Student: Which surface of the target, the ATP synthase epsilon chain from Actinomycetota, does this nanobody cover?

Target: MATPFRVDVVSPDATVWSGDAEMVVANTPEGQLGIMANHEPLMATLRTGAVVVKGADGRTAVIGVNGGFLQVVDNRVTLLTDRAEISESDDRTVAAKLAETLEADEQEHAAESASSPGGGDAERE

Starting nanobody: QVQLVESGGGLVQPGGSLRLSCAASGSISRIYGVGWYRQAPGEQRESVASMNDLGSTYYADSVKGRFTISRDNAKNTVALQMNSLKPEDTAVYYCHAIILPGKRIREYWGQGTQVTVSS

Backbone model:
């Protein structure tokens, strides 16, 4: 029995996904991070890749994100990302495809940055 | 483009109060979250207080009941009211925000302001 918590996935243009969850799994530069109900408040950087949301209804959503931030406060989780794609399926194969697509997009941006002197500009976290 | 500027730090006696302020300058489309962090010499930077864009707040256990984070929507500033200050509150305090300045969501840090609590 788990108390569900609210998850929102937000991009600059829209809230891309919302739902009640039992667990969220995301990747950070320091490793994989799992969030369950009543998690202590947290702010973390997201790596580009898949975020897995186990819904309170027992269904799994897979959300590809292009970096960003994860906020946990007041038993709510907000994923802030420049680009997010929602899987039409909860299949692990679909999650791998989303990660590949987002990594290819990230590599394109990295190559652009590398060709400019000052790559990896000061906006880093 | 975006800069965060803290003010209000200084030297204060134990039991005293200070109000820190953080103003964001530059082109800002949206602010997703704001917070205050502190770092004492020889320690890691720690979260003190934060507020998301829905107004939900977080406070570290060590400051609950003594510190209050607030936003001034009219001035686009964030404040930290610090009451009943103790020597262990001595640190450099940093403003932090997650902001949309144009097309990409970015985090920003202020330069820090020193707070010293000493008799």
């Amino acid at each position: 029995m788990a108390t569900p918590f609210r998850v929102d996935v937000v991009s600059p243009d829209a809230t891309v996904w919302s739902g009640d969850a039992e667990m969220v799994v995301a990747n950070t530069p320091e490793g994989q991070l799992g969030i369950m109900a009543n998690h202590e408040p947290l702010m973390a950087t997201l790596r580009t890749g898949a975020v897995v949301v186990k819904g309170a209804d027992g269904r799994t959503a897979v959300i590809g994100v292009n970096g960003g931030f994860l906020q946990v406060v007041d038993n709510r989780v907000t994923l802030l990302t420049d680009r997010a794609e929602i899987s039409e399926s909860d299949d692990r194969t679909v999650a791998a495809k989303l990660a590949e697509t987002l990594e290819a997009d990230e590599q394109e941006h990295a190559a652009e940055s590398a060709s400019s002197p000052g790559g990896g500009d000061a906006e880093r976290e | 483009q975006v800069q965060l500027v803290e003010s209000g730090g200084g030297l204060v006696q134990p039991g005293g109060s200070l109000r820190l302020s953080c103003a964001a300058s530059g082109s800002i489309s949206r602010i997703y979250g704001v917070g205050w962090y502190r770092q004492a010499p020889g320690e890691q930077r720690e979260s003190v207080a934060s507020m998301n864009d829905l107004g939900s707040t977080y406070y570290a256990d060590s400051v609950k009941g003594r510190f209050t984070i607030s936003r001034d929507n009219a001035k686009n500033t964030v404040a930290l009211q610090m009451n009943s200050l103790k020597p262990e509150d001595t640190a450099v305090y940093y403003c932090h925000a997650i902001i949309l300045p144009g097309k990409r969501i970015r985090e920003y840090w202020g330069q820090g302001t020193q707070v010293t609590v000493s008799s």

Tutor: It covers a largely hydrophobic patch of strands, including target M43, F69 and L80, and the adjoining loops. The binder's CDR3 sets I98 and I105 on that patch, Y32 in CDR1 meets target L80, and CDR2 reaches target P41, V73, D74 and R76. Numbering is sequential along each chain, not an antibody scheme. All structures and binding effects here are computed rather than measured.

Student: Is the N52K, R106H variant worse at binding than our starting baseline?

Tutor: Yes, it is predicted to be far worse. Binder N52 only grazes target Q71 and V73, while R106 forms a salt bridge with target E123. The variant has no reliable pose. Lysine may crowd the interface, or the shorter, mostly neutral histidine may lose the bridge.

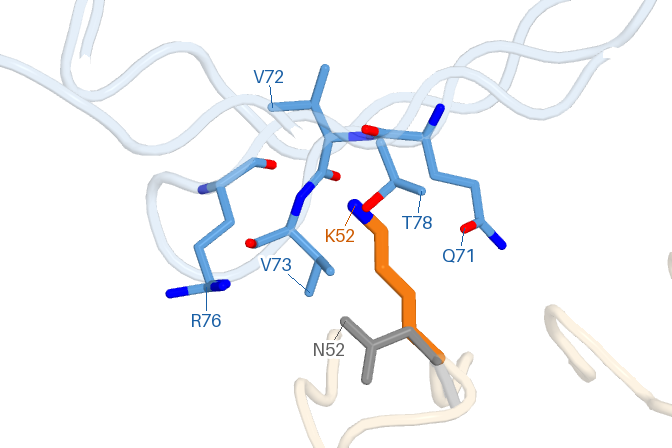
N52K is overlaid on the earlier pose near target Q71, V73 and R76, with the old side chain gray, the new one orange and target residues blue. Each close-up shows one of several predicted models, with close polar atoms joined by dashes; the discussion ignores those that don't recur across predictions.

Student: What happens to binding if we go with Y32H and E107D?

Tutor: Predicted binding gets much weaker. Binder Y32 rests on target L80, and E107 on target F69, but the variant cannot be placed with confidence. Both replacements are smaller and may cover these hydrophobic residues less well.

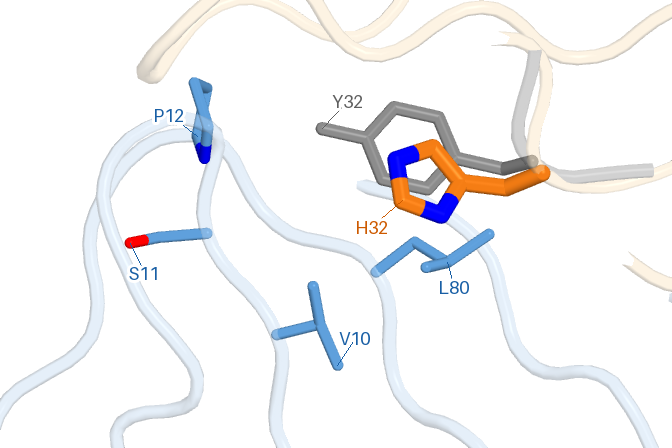
Y32H is overlaid on the earlier pose beside target V10, S11, P12 and L80.

Student: Could you say whether R106Y is a favourable change?

Tutor: No, it is predicted to be unfavourable. Tyrosine cannot replace the charge that binder R106 offers target E123, which may explain the loss, though the new pose is too uncertain to tell.

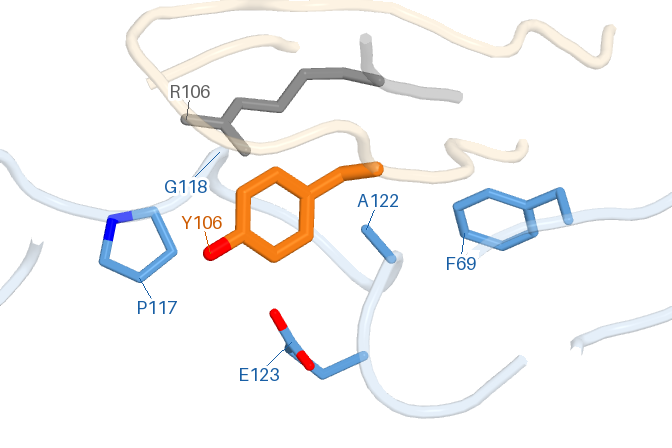
R106Y is shown with target F69, A122 and E123.

Student: Assess whether G102S damages binding.

Tutor: It does; modelled binding suffers. G102 in the binder's CDR3 has no steady target contact and the variant has no dependable pose, so contacts don't explain this. Perhaps the loop needs glycine's backbone freedom.

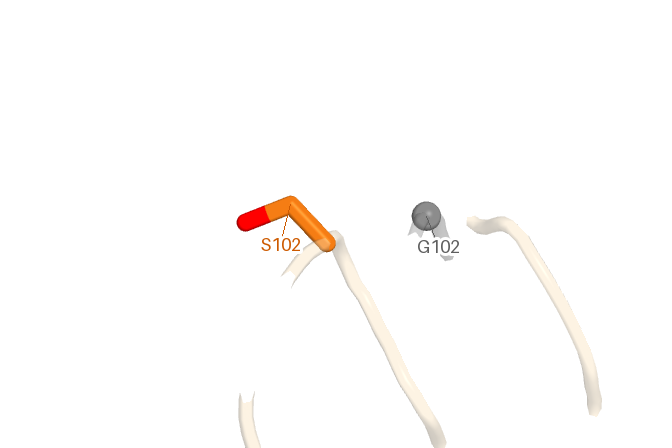
G102S is shown with no target residue near enough to draw.

Student: Do Y32R and T57R cost us anything in binding?

Tutor: Yes, a great deal of predicted binding is lost. Binder Y32 lies against target L80, and T57 just brushes target V73. With the arginines, no convincing pose emerges. Charge beside hydrophobic surface may be costly at either position.

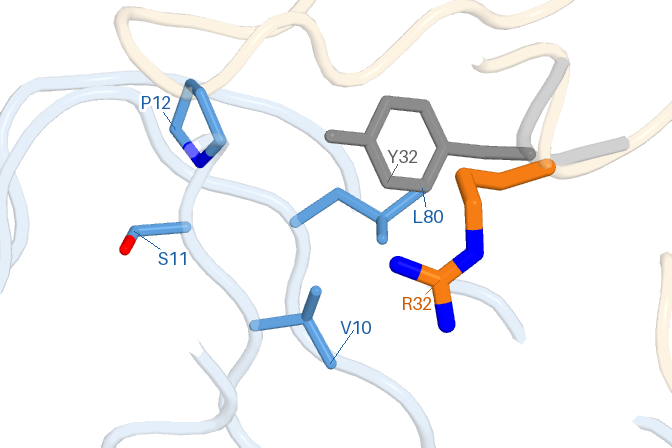
Y32R is overlaid on the earlier pose near target V10, P12 and L80.

Student: Is the L54F, I105P variant worse than the baseline?

Tutor: Yes, far worse in the prediction. Binder L54 leans on target R76, while I105 sits among target P12, F69, L80 and T81 and makes a backbone hydrogen bond to D82. The variant's pose is unresolved. Proline restricts the backbone and lacks an amide hydrogen, making it a suspect, but the bulkier F54 could also contribute.

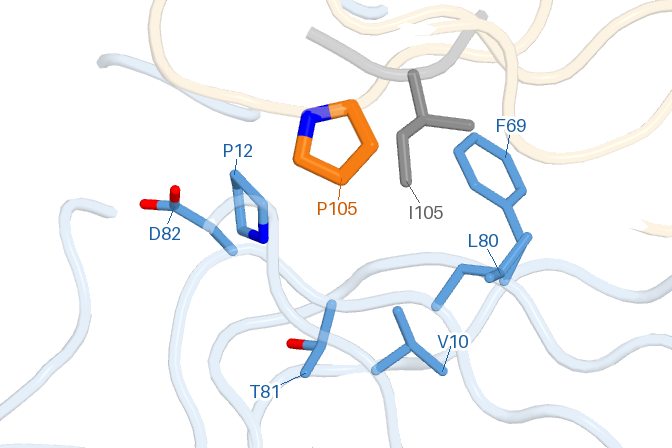
I105P is shown among target P12, F69, L80, T81 and D82.

Student: What happens with L100A and P101T?

Tutor: Predicted binding improves greatly, and this becomes the baseline. In CDR3, L100 presses on target P12 whereas A100 only skims it, and neither residue at 101 has a steady contact. The gains lie elsewhere: binder Y32 reaches target V10, I105 meets target S11, and R106 forms a salt bridge with target D82. Removing bulk and a rigid proline may let the loop settle better, though neither mutation can take sole credit.

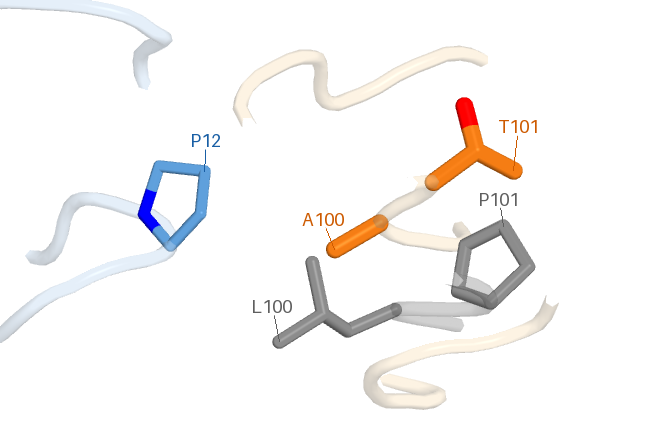
L100A and P101T are shown with target P12.

Student: Are R30S and Y32N favourable together?

Tutor: No, they are computed to be strongly unfavourable. Binder position 30 loses its faint touch on target V10. N32 keeps target L80 but loses V10, and binder I105 leaves target T81. A small polar amide probably substitutes poorly for the ring, although R30S may share the blame.

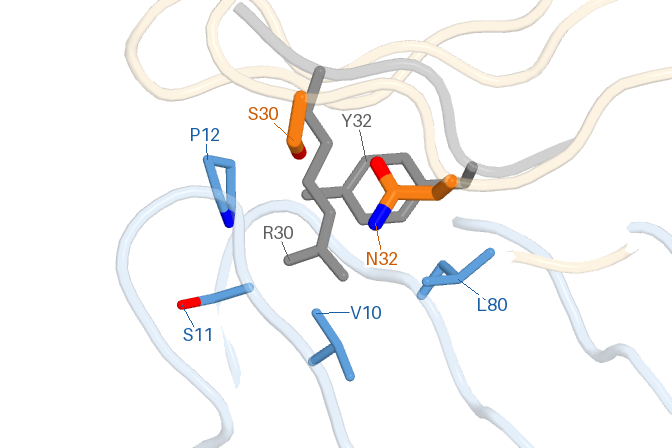
Y32N and R30S are shown near target V10, S11, P12 and L80.

Student: Assess whether V34I damages binding.

Tutor: It doesn't; predicted binding improves, and V34I joins the baseline. Neither side chain steadily touches the target, but binder L54 regains contact with target R76. The effect seems indirect, perhaps through better packing inside the nanobody.

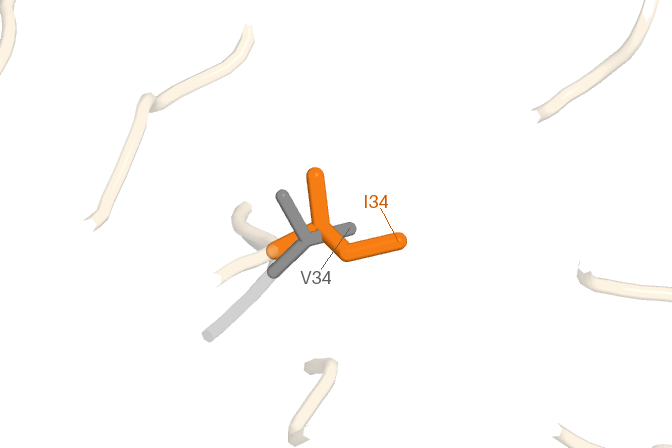
V34I is shown with no target residue within drawing range.

Student: Do Y58T and G102L cost us anything?

Tutor: Yes, modelled binding drops. Binder T58 keeps tyrosine's contact with target P41 and adds V73, while L102 grazes target P12 and D13, where glycine grazes only P12. However, the pose shifts and binder L54 comes off target R76. Losing glycine may be responsible, as with G102S, but this pair doesn't isolate it.

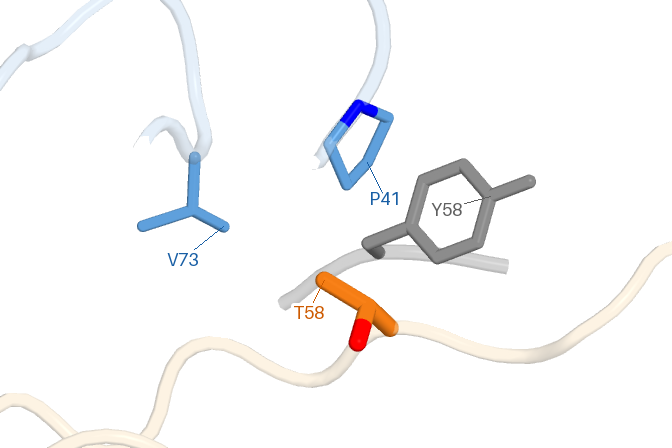
Y58T is shown beside target P41 and V73.

Student: Is the K103Y, Y108F variant worse than the baseline?

Tutor: No, they're comparable in predicted binding, so the baseline stays. Binder K103 lightly touches target P12 and D82, whereas Y103 lies against target D13. Binder position 108 has no steady contact either way. An added contact need not bring a gain.

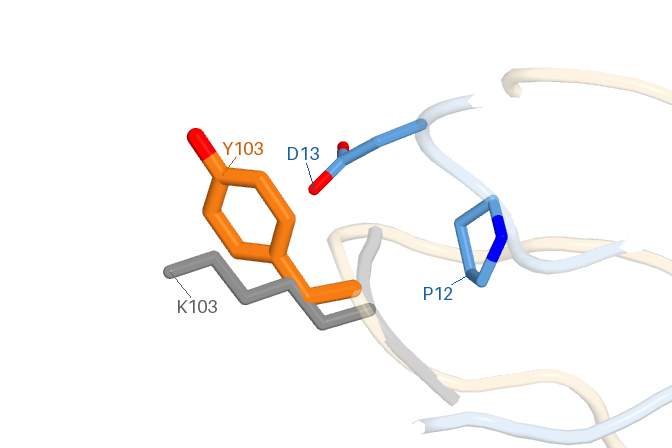
K103Y is shown with target P12 and D13.

Student: What happens if we go with I105L?

Tutor: Binding is expected to get much weaker. Binder I105 fits against target S11, P12, F69, L80 and T81, and leucine yields no trustworthy pose. The two are equal in size and similarly hydrophobic, so shape probably matters: isoleucine branches at the beta carbon, leucine one carbon further out.

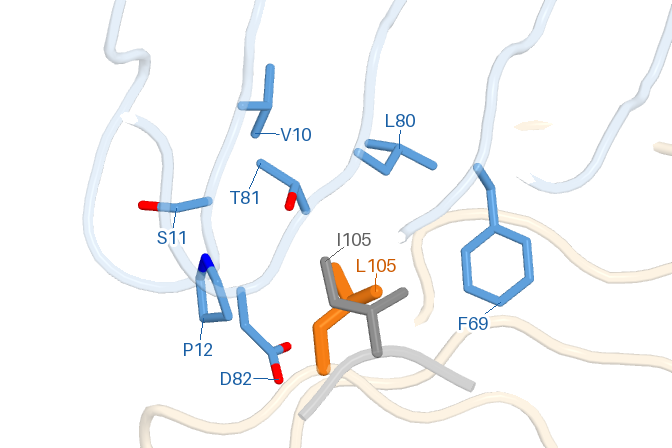
I105L is shown among target S11, P12, F69, L80 and T81.

Student: Could you say whether S56N with T101A is favourable?

Tutor: No, the prediction is very unfavourable. Binder S56 nestles against target V73 and hydrogen bonds to D74, while N56 hardly engages either. Binder position 101 still lacks steady contact. Asparagine may be too large for serine's spot, though T101A could affect the loop.

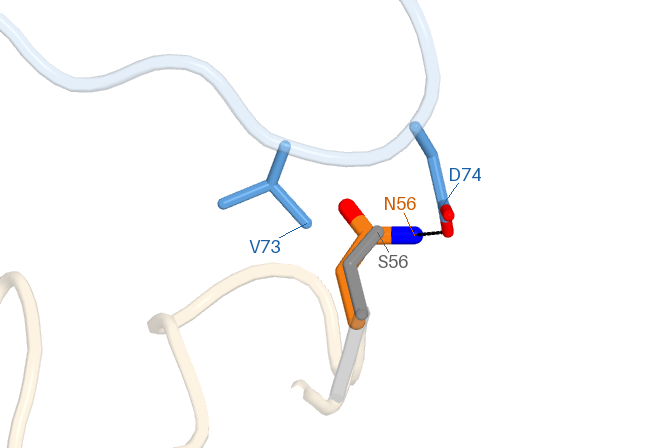
S56N is shown beside target V73 and D74.

Student: Assess whether G33I with Y58V damages binding.

Tutor: It doesn't; computed binding improves, and both enter the baseline. Binder G33 scarcely reaches target Q71, whereas I33 rests on both Q71 and M43. Binder V58 retains tyrosine's contact with target P41 and adds V73. Isoleucine plausibly fills a gap and valine suits its nonpolar neighbours, but their contributions can't be separated.

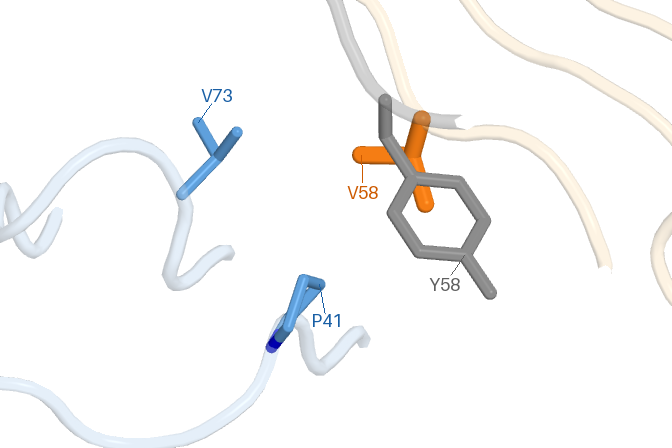
Y58V is shown with target P41 and V73.

Student: Does K103T cost us anything?

Tutor: No, predicted binding holds, and the baseline is unchanged. Like lysine, threonine only brushes target P12 and D82, suggesting a tolerant edge position. Binder R104 loses its packing against target H109 without evident penalty.

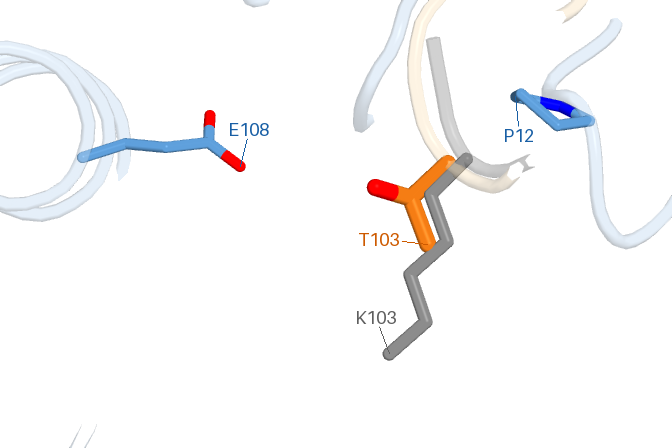
K103T is shown near target P12 and E108.

Student: Is the S56G, I105F variant worse than the baseline?

Tutor: Yes, it is modelled as far worse. Binder G56 loses serine's hydrogen bond to target D74 and most of its contact with V73. F105 keeps the backbone bond to target D82 but trades target F69 for V10. Binder R104 also stops packing against target H109, and R106 loses its bridge to target D82. The ring may displace CDR3, and the missing hydroxyl may hurt too.

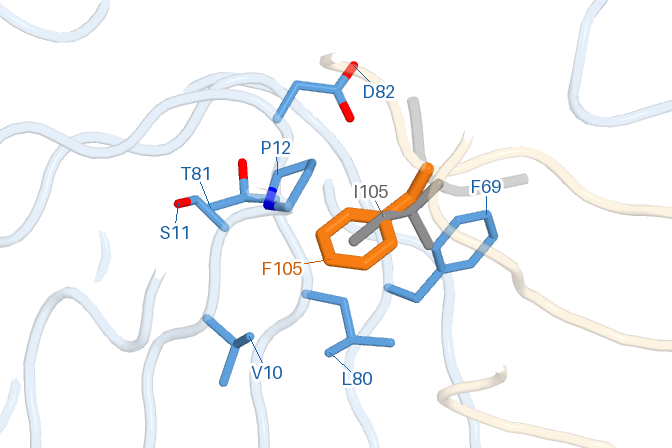
I105F is shown among target V10, P12, F69, L80 and D82.

Student: What happens to binding with I105V?

Tutor: It is predicted to stay roughly unchanged, so the baseline keeps I105. Valine gives up target S11, L80 and T81 but holds P12, F69 and the backbone bond to D82. Given leucine's result, beta branching seems to matter more than size.

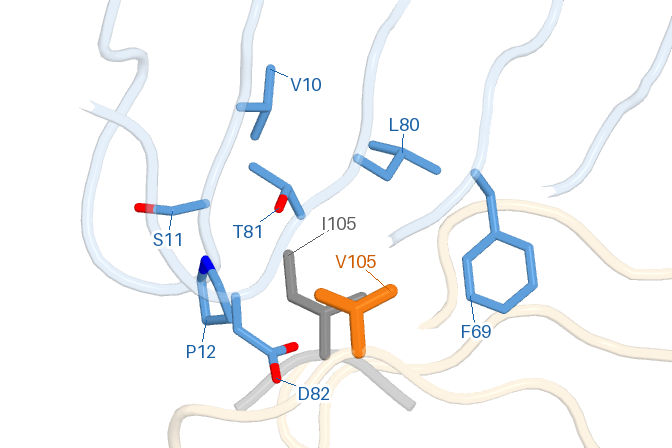
I105V is shown with target P12, F69, L80 and D82.

Student: Does Y32V cost us anything?

Tutor: Yes, predicted binding falls sharply. Binder Y32 spans target V10 and L80, and valine leaves no reliable pose. Hydrophobicity alone appears insufficient without tyrosine's reach and broad ring.

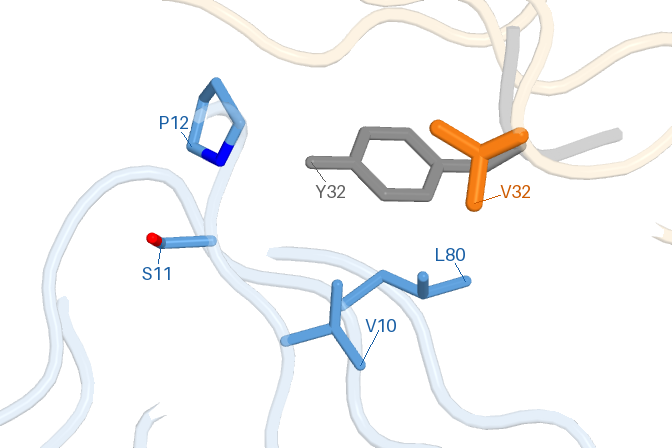
Y32V is shown beside target V10, S11, P12 and L80.

Student: Which design comes out best, and what does this target want?

Tutor: The best carries G33I, V34I, Y58V, L100A and P101T. It is predicted to bind far better than the start, with a confidently modelled interface.

Its sequence is: QVQLVESGGGLVQPGGSLRLSCAASGSISRIYIIGWYRQAPGEQRESVASMNDLGSTVYADSVKGRFTISRDNAKNTVALQMNSLKPEDTAVYYCHAIIATGKRIREYWGQGTQVTVSS

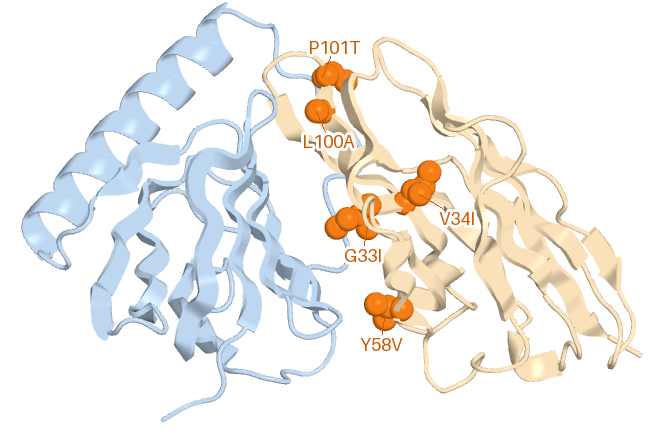
The final complex shows the target in pale blue and the binder in pale orange, with side chains that differ from the start as orange spheres.

Tutor: The predictions favour closely fitted hydrophobic cover for the target's strands. That means a beta-branched isoleucine or valine at binder 105 against target P12 and F69, tyrosine at 32 across target V10 and L80, and I98 on target M43 and F69. Binder I33 and V58, favoured as a pair, extend that cover.

Around it, the best model has polar links from binder N52 to target Q71, S56 to target D74, R104 to target H109 and R106 to target D82. Binder I34, and A100 with T101, appear to help indirectly, while position 103 tolerates change.

The predictions argue against leucine at binder 105 and against replacing Y32, G102 or R106. They also discourage proline or phenylalanine at 105 and giving up the small hydroxyl side chain at 56, though that evidence comes only from paired mutations.